# Editing a nanobody against a peptidase C51 domain-containing protein

The surface that the nanobody covered on its target, a peptidase C51 domain-containing protein, comprised several strands, part of a helix, neighboring loops and a phenylalanine-rich stretch near the N-terminus. All structures and effects on binding were computational judgments drawn from predicted interfaces, not measurements.

Target sequence: MVQAPQQEPSFFENFQSGFQGGFQSGFSAGSGLVSRARQFVGQTAHQVGVRSTLWCSAFLRKLTGRDDVDDRALSWEKRPHIAPQVGAIVTMGRRGGGHVGVVSGFDKSGNPVVISGNGGGHRVTEHVYPRSRIRAWVSAS

Starting nanobody: QLQLVESGGGLVQAGGSMRLSCAASRNIEDYLTGWHRQAPGKQRELVAKIGLLSIIYADSVKGRFTISRDNTKNTVYLQMNSLKVEDTAVYYCAALDFKTDKIYWGQGTQVTVSS

Modelled complex:
């Protein structure tokens, strides 16, 4: 029998002390956003401080400070469209209203690696998505 | 059903180096993996975590510790350099399965840094 610790949150809570003012104007938009998003990988909506249902857009709104989009994932598609690149916001179709995340890299086949809230298991995830699933590539800034 | 087994701990003098290994019982490429530690009388704290492209360190170890992962060997490593007495702790390997939201922990390996 694997003996698991009773305390689960420490794996996921380390970020709070170092990132509490993390929406700083001092970061460049692309590198700052991806760096901020990476800090949250593995955290729940509660740990991030956003609502716990349909929260992928809320996650990015918190990280970017944007108020010209709403909590619907596909609302991001109205932002300026850009070429595929690290730091782009990507939208995808999904049951219940779509999905949205930030590109942290690309795999060898050119598929984006995407950091997103509500990406599976109720946590911020970092997963490869097929390019064919991407609806739009938009600017975070 | 994922099992994690740490190795490489032991006694080391301050300023020394040590490498920890964590062998996983299956492929861990899609897991968020990392190392935590628990010093006597303290709460367990994150040391480092590594995902698909993300690598994050606790502030107390930045520049001294390096996490890496070899997915072909299902193994996560922690290279610890410039060790200090305050690094003395039991070090635990952990893996988060995003698909099931389960967290798996190893049994721990003792690291003791003597002055």
């Amino acid at each position: 029998m694997v003996q698991a610790p009773q305390q689960e949150p420490s794996f996921f809570e380390n970020f709070q002390s170092g990132f509490q003012g993390g929406f700083q104007s001092g970061f460049s938009a692309g590198s700052g956003l991806v760096s901020r998003a990476r800090q949250f990988v593995g955290q729940t909506a509660h740990q991030v401080g956003v609502r716990s249902t349909l929260w992928c857009s809320a996650f990015l709104r918190k990280l970017t400070g944007r108020d010209d989009v709403d909590d619907r994932a596909l609302s991001w598609e109205k932002r300026p469209h850009i070429a595929p690149q690290v730091g782009a916001i990507v939208t995808m179709g999904r049951r219940g209203g779509g999905h949205v995340g930030v590109v942290s890299g690309f795999d060898k086949s050119g598929n984006p690696v995407v950091i997103s809230g509500n990406g599976g298991g109720h946590r911020v995830t970092e997963h490869v998505y097929p390019r064919s699933r991407i609806r739009a590539w938009v600017s975070a800034s | 059903q994922l099992q994690l087994v740490e190795s490489g701990g032991g006694l080391v003098q301050a300023g020394g180096s040590m490498r920890l290994s964590c062998a996983a019982s299956r492929n861990i490429e899609d897991y968020l993996t990392g190392w935590h530690r628990q010093a006597p009388g303290k709460q367990r704290e994150l040391v480092a975590k590594i995902g698909l492209l993300s690598i994050i360190y606790a502030d107390s170890v930045k520049g001294r510790f390096t996490i890496s992962r070899d997915n072909t060997k299902n193994t996560v490593y922690l290279q610890m350099n410039s060790l200090k007495v305050e690094d003395t702790a039991v070090y635990y390997c952990a893996a988060l399965d995003f698909k099931t939201d389960k967290i798996y922990w190893g049994q721990g390996t003792q690291v003791t840094v003597s002055s």

Numbering is sequential along each chain, not by an antibody scheme. Initially, the binder's CDR2 lay against target Arg38, Val113 and Glu126, while CDR3 reached target Arg123, Thr125 and His127. Each candidate was compared with the parent sequence, the best design at that point.

## p.Leu52Lys

The CDR2 edit p.Leu52Lys was computed to be strongly unfavorable. Binder Leu52 had rested against target Val113, Glu126 and His127, its backbone hydrogen-bonding to Glu126, whereas the lysine candidate could not be placed reliably. A charge beside the nonpolar valine was probably costly, despite the nearby glutamate.

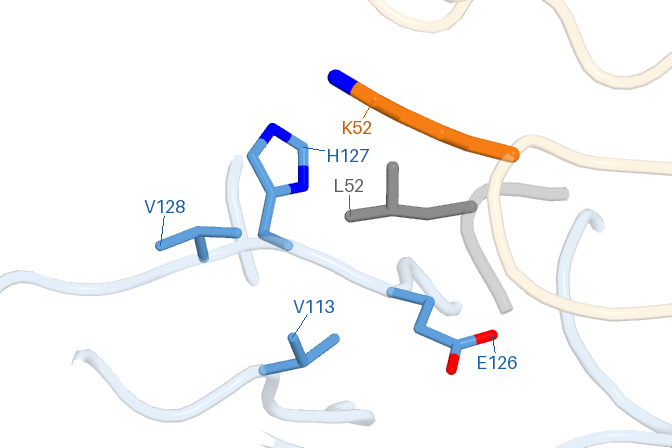
The p.Leu52Lys edit (old side chain gray, new orange) is shown with target Val113, Glu126, His127 and Val128 (blue). The close-ups each come from a single predicted structure, whose polar contacts are dashed; the text goes by what most predictions agree on, which may be fewer bonds.

## p.Ser54Lys

Computed binding went down sharply with p.Ser54Lys. In CDR2, Ser54 had touched target Arg38 and hydrogen-bonded to target Glu126 through both backbone and hydroxyl. No dependable pose emerged with lysine, which may have been too long for the site and repelled by the arginine.

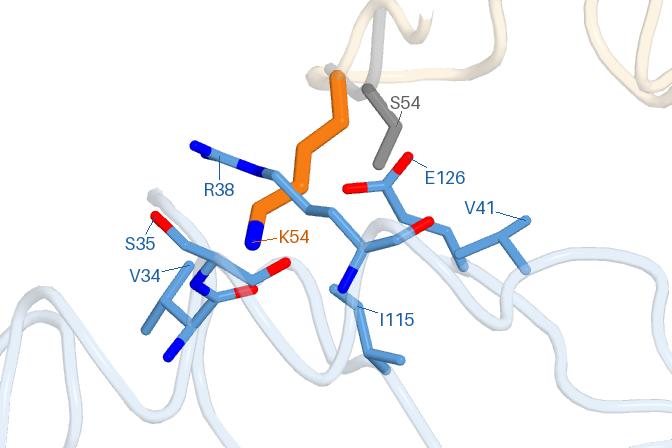
The p.Ser54Lys candidate is overlaid on the parent pose near target Arg38, Ile115 and Glu126.

## p.Leu96Trp

In CDR3, p.Leu96Trp was predicted to be highly deleterious. Binder Leu96 had packed against target Phe12 and Arg123, but with tryptophan the nanobody's placement became uncertain. The large indole ring plausibly exceeded the available space.

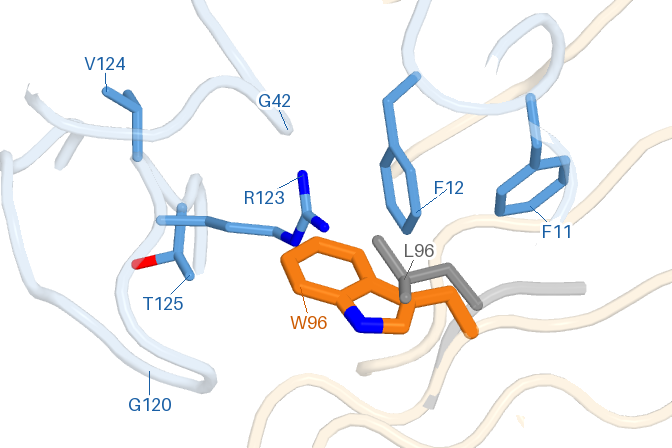
The p.Leu96Trp edit is shown with target Phe11, Phe12 and Arg123.

## p.Leu52Val

The p.Leu52Val edit was predicted to be neutral and was not retained. Valine preserved the contacts with target Val113 and Glu126 but missed His127. As the pose shifted, binder Lys49 gained a hydrogen bond to the target Gln39 backbone, and the binder Arg44 backbone lost its bond to target Ser10. These changes may have offset each other.

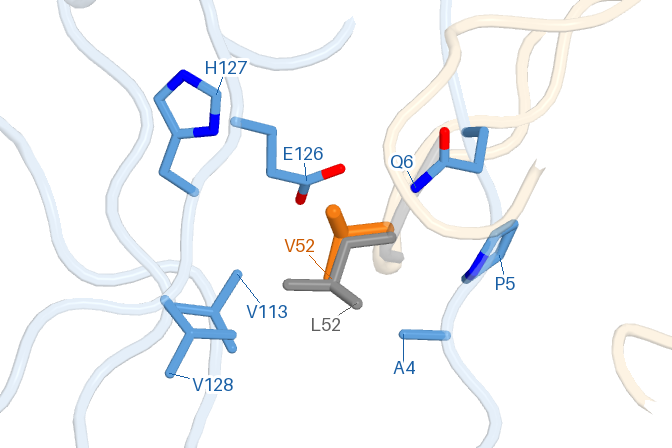
The p.Leu52Val edit appears beside target Val113, Glu126 and His127.

## p.Lys49Ser

The calculation strongly disfavored p.Lys49Ser. Lys49 in CDR2 had donated a hydrogen bond to the backbone of target Val41, and the candidate had no trustworthy binding mode. Serine was presumably too short to span that gap.

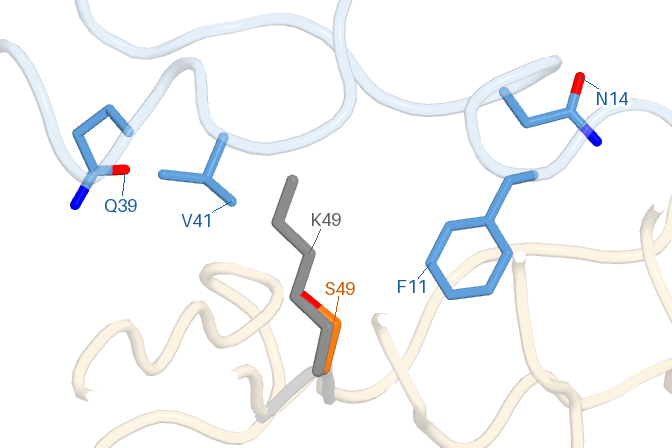
The p.Lys49Ser edit is shown with target Gln39 and Val41.

## p.Gly51Phe

The p.Gly51Phe edit was predicted to diminish binding greatly. Gly51 in CDR2 had only grazed target Glu126, yet phenylalanine left the complex poorly defined. The ring may have crowded the interface, or the loop may have needed glycine's backbone freedom.

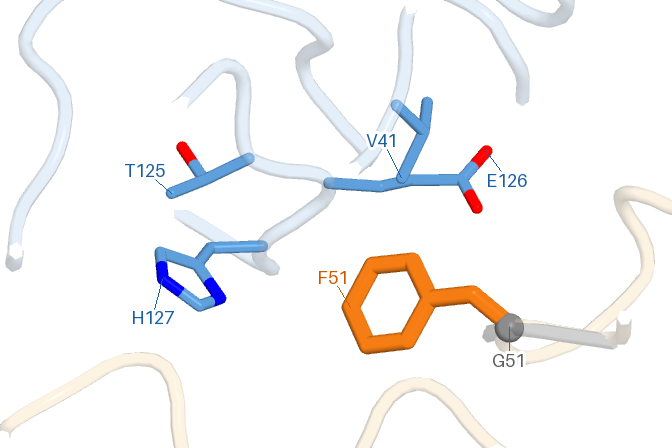
The p.Gly51Phe candidate is overlaid on the parent pose near target Val41, Thr125, Glu126 and His127.

## p.Leu96Ile

With p.Leu96Ile, computed binding went down. Isoleucine still met target Arg123 but no longer Phe12, the pose moved, and binder Arg44 lost its backbone hydrogen bond to target Ser10. Together with the tryptophan result, this suggested that leucine's shape mattered beyond its hydrophobicity.

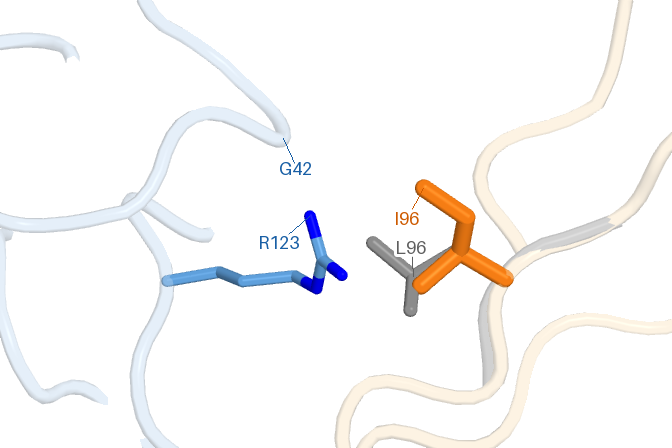
The p.Leu96Ile edit is shown near target Gly42 and Arg123, with the old binder superposed on the new pose.

## p.Leu52Ala

The p.Leu52Ala edit was computed to be highly unfavorable. It removed most of the side chain that had met target Val113, Glu126 and His127, and no reliable pose remained. Since valine had been tolerated, the position seemed to require a minimum of nonpolar bulk.

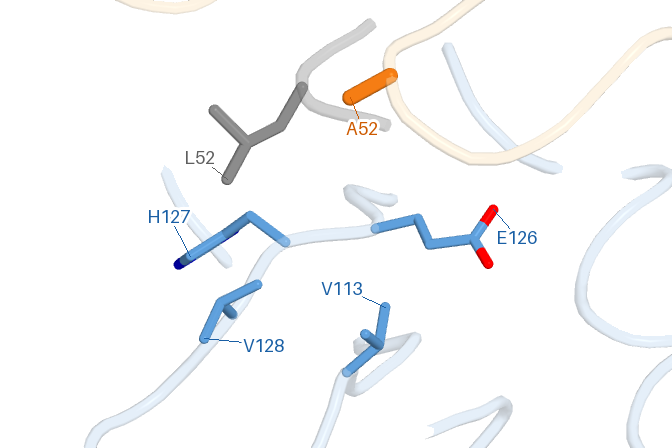
The p.Leu52Ala edit appears beside target Val113, Glu126 and His127.

## p.Leu52Tyr

The p.Leu52Tyr edit was predicted to boost binding and entered the parent sequence. Tyrosine kept the interactions with target Val113 and Glu126 and exchanged target His127 for Val128. Binder Ser54 gained a hydrogen bond to target Arg38, while binder Arg44 lost its backbone bond to target Ser10. The broad ring probably covered the valines better than leucine had.

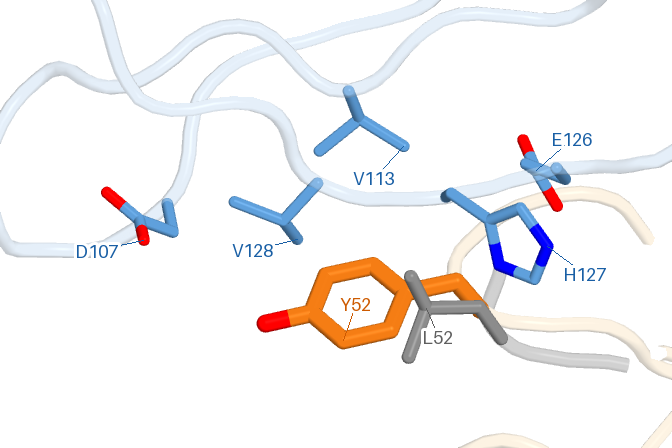
The p.Leu52Tyr edit is shown with target Asp107, Val113, Glu126 and Val128.

## p.Ile56Val

Computed binding went up with the CDR2 edit p.Ile56Val, which was carried forward. Valine maintained isoleucine's packing against target Arg38 and Gln39 and added Phe15, while binder Leu53 now reached target Ser104. The smaller side chain may have let the loop settle closer.

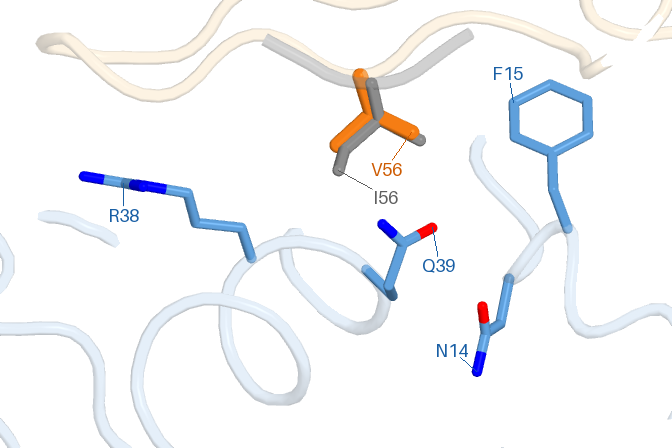
The p.Ile56Val edit appears beside target Phe15, Arg38 and Gln39.

## p.Leu32Ile

In CDR1, p.Leu32Ile was strongly disfavored by the calculation. Leu32 of the parent sequence had contacted target Phe12 and Val41, whereas the candidate could not be positioned with confidence. Branching next to the backbone may have spoiled that fit.

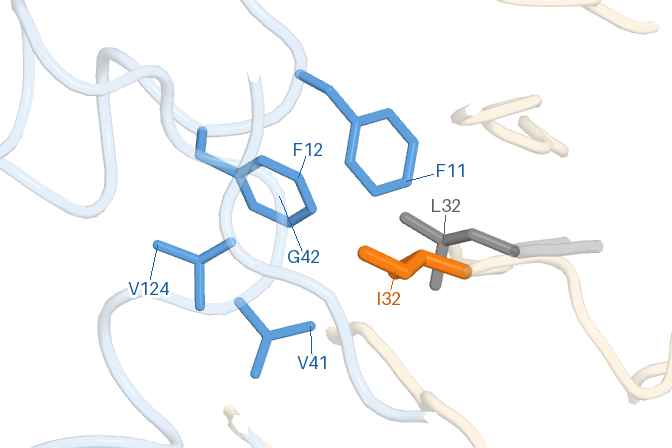
The p.Leu32Ile edit is shown with target Phe11, Phe12 and Val41.

## p.Gly34Met

The CDR1 edit p.Gly34Met was predicted to be beneficial and joined the parent sequence. Neither glycine nor methionine touched the target consistently. The pose shifted, separating binder Ala94 from target Phe11 and binder Leu96 from target Gly42. The contacts did not explain the gain.

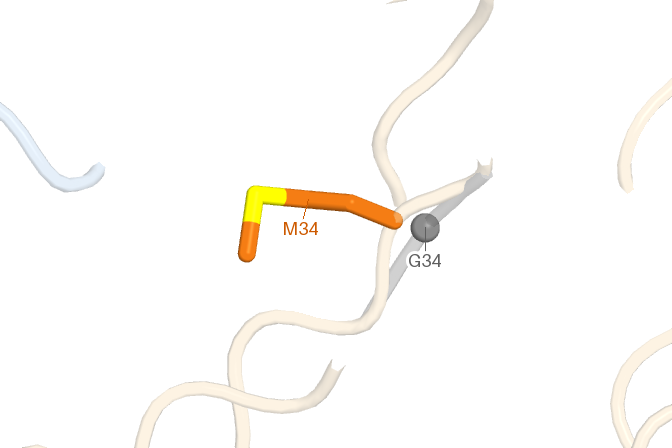
The p.Gly34Met edit is shown with the old binder superposed on the new pose and no target residue near enough to draw.

## p.Leu53Met

Computed binding was essentially unchanged by p.Leu53Met in CDR2, so the parent sequence stood. Methionine gave up leucine's packing against target Ser104 and Glu126 but retained Gly105, Val113 and the backbone hydrogen bond to Glu126. A flexible nonpolar chain of similar size apparently sufficed.

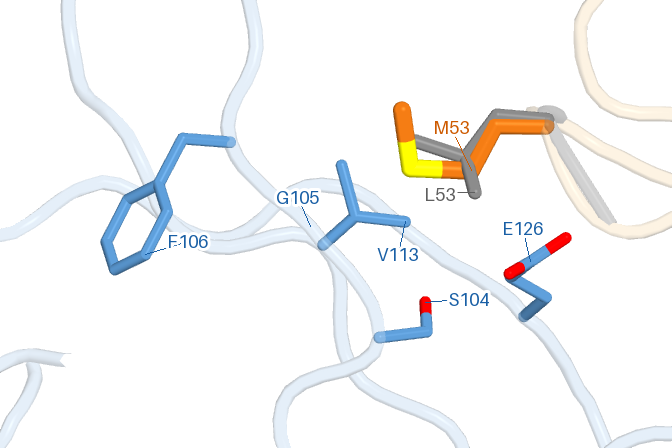
The p.Leu53Met edit is shown near target Ser104, Gly105, Val113 and Glu126, with the old binder superposed on the new pose.

## p.Leu53His

The p.Leu53His edit was predicted to be severely deleterious. In a shifted pose, histidine lost leucine's packing against target Ser104 and Glu126, keeping the same partners as methionine. Contacts alone therefore did not account for the drop; a rigid, polar ring may have been ill suited beside target Val113.

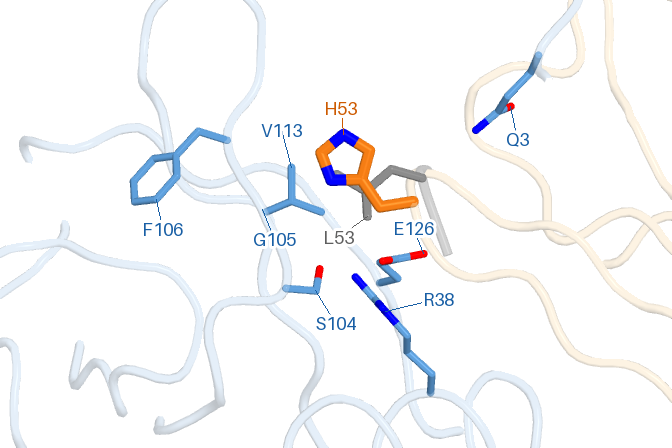
The p.Leu53His edit appears beside target Ser104, Gly105, Val113 and Glu126.

## p.Leu53Arg

The calculation disfavored p.Leu53Arg. Arginine hydrogen-bonded to the target Phe106 backbone and kept both the target Val113 contact and its own backbone bond to target Glu126. However, the pose moved, and packing against target Ser104, Gly105 and Glu126 disappeared. The new bond seemingly could not repay that loss.

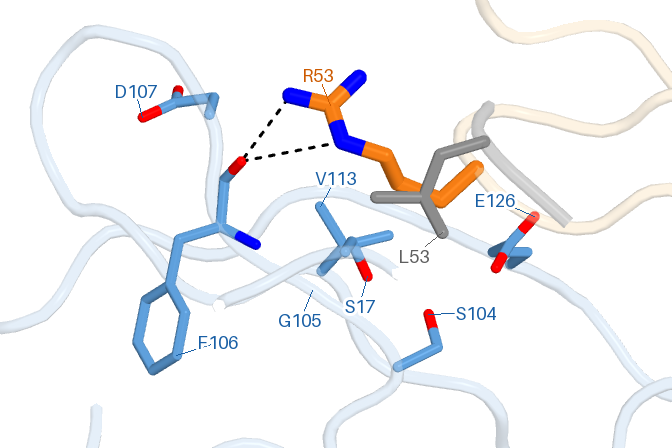
The p.Leu53Arg edit is shown near target Phe106, Val113 and Glu126, with the old binder superposed on the new pose.

## p.Ile55Pro

Computed binding went down steeply with p.Ile55Pro. Neither residue at this CDR2 position made a persistent target contact, but the nanobody adopted a different pose. Proline restricts the backbone and lacks an amide hydrogen, so it may have distorted the adjoining segment that bonded to target Glu126.

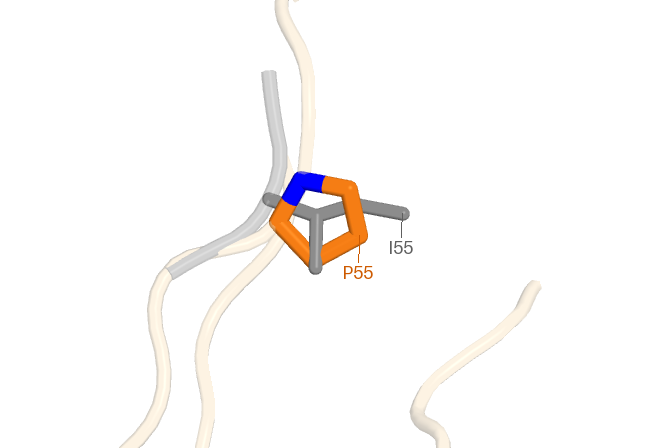
The p.Ile55Pro edit is shown with the old binder superposed on the new pose and no target residue near enough to draw.

## The design carrying p.Gly34Met, p.Leu52Tyr and p.Ile56Val

The best design combined these three edits. Its interface was modelled with confidence, and its predicted binding was far better than that of the starting nanobody.

Final sequence: QLQLVESGGGLVQAGGSMRLSCAASRNIEDYLTMWHRQAPGKQRELVAKIGYLSIVYADSVKGRFTISRDNTKNTVYLQMNSLKVEDTAVYYCAALDFKTDKIYWGQGTQVTVSS

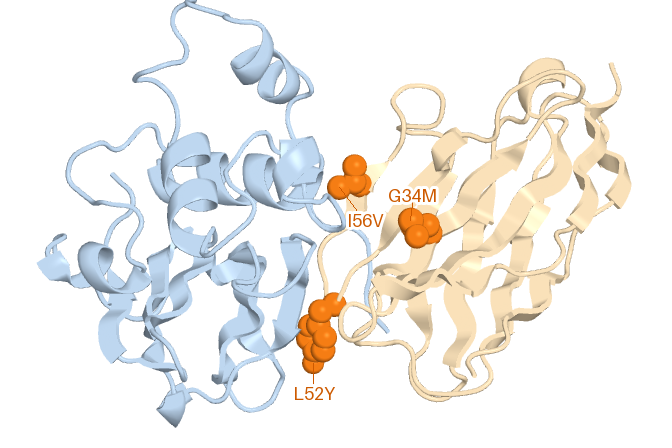
The whole final complex is shown with the target pale blue, the binder pale orange, and binder Met34, Tyr52 and Val56 as orange spheres.

The predictions favored an interface centered on CDR2, with the backbone of binder residues 52 to 54 hydrogen-bonded to target Glu126. They preferred tyrosine at 52, against target Asp107, Val113 and Val128; nonpolar leucine or methionine at 53; small, hydrogen-bonding serine at 54; and compact valine at 56. The long binder Lys49 reached the target backbone at Gln39 and Val41.

Outside CDR2, leucine was preferred at binder positions 32 and 96, and methionine over glycine at 34 for unclear reasons. Binder Phe98 lay against target Val41, Thr125 and His127, and binder Asp101 formed a salt bridge with target Arg123, although neither was varied. Within the binder, the calculations argued against positive charges at 52 to 54, histidine at 53, very short side chains at 49 or 52, bulky rings at 51 or 96, isoleucine at 32 or 96, and proline at 55.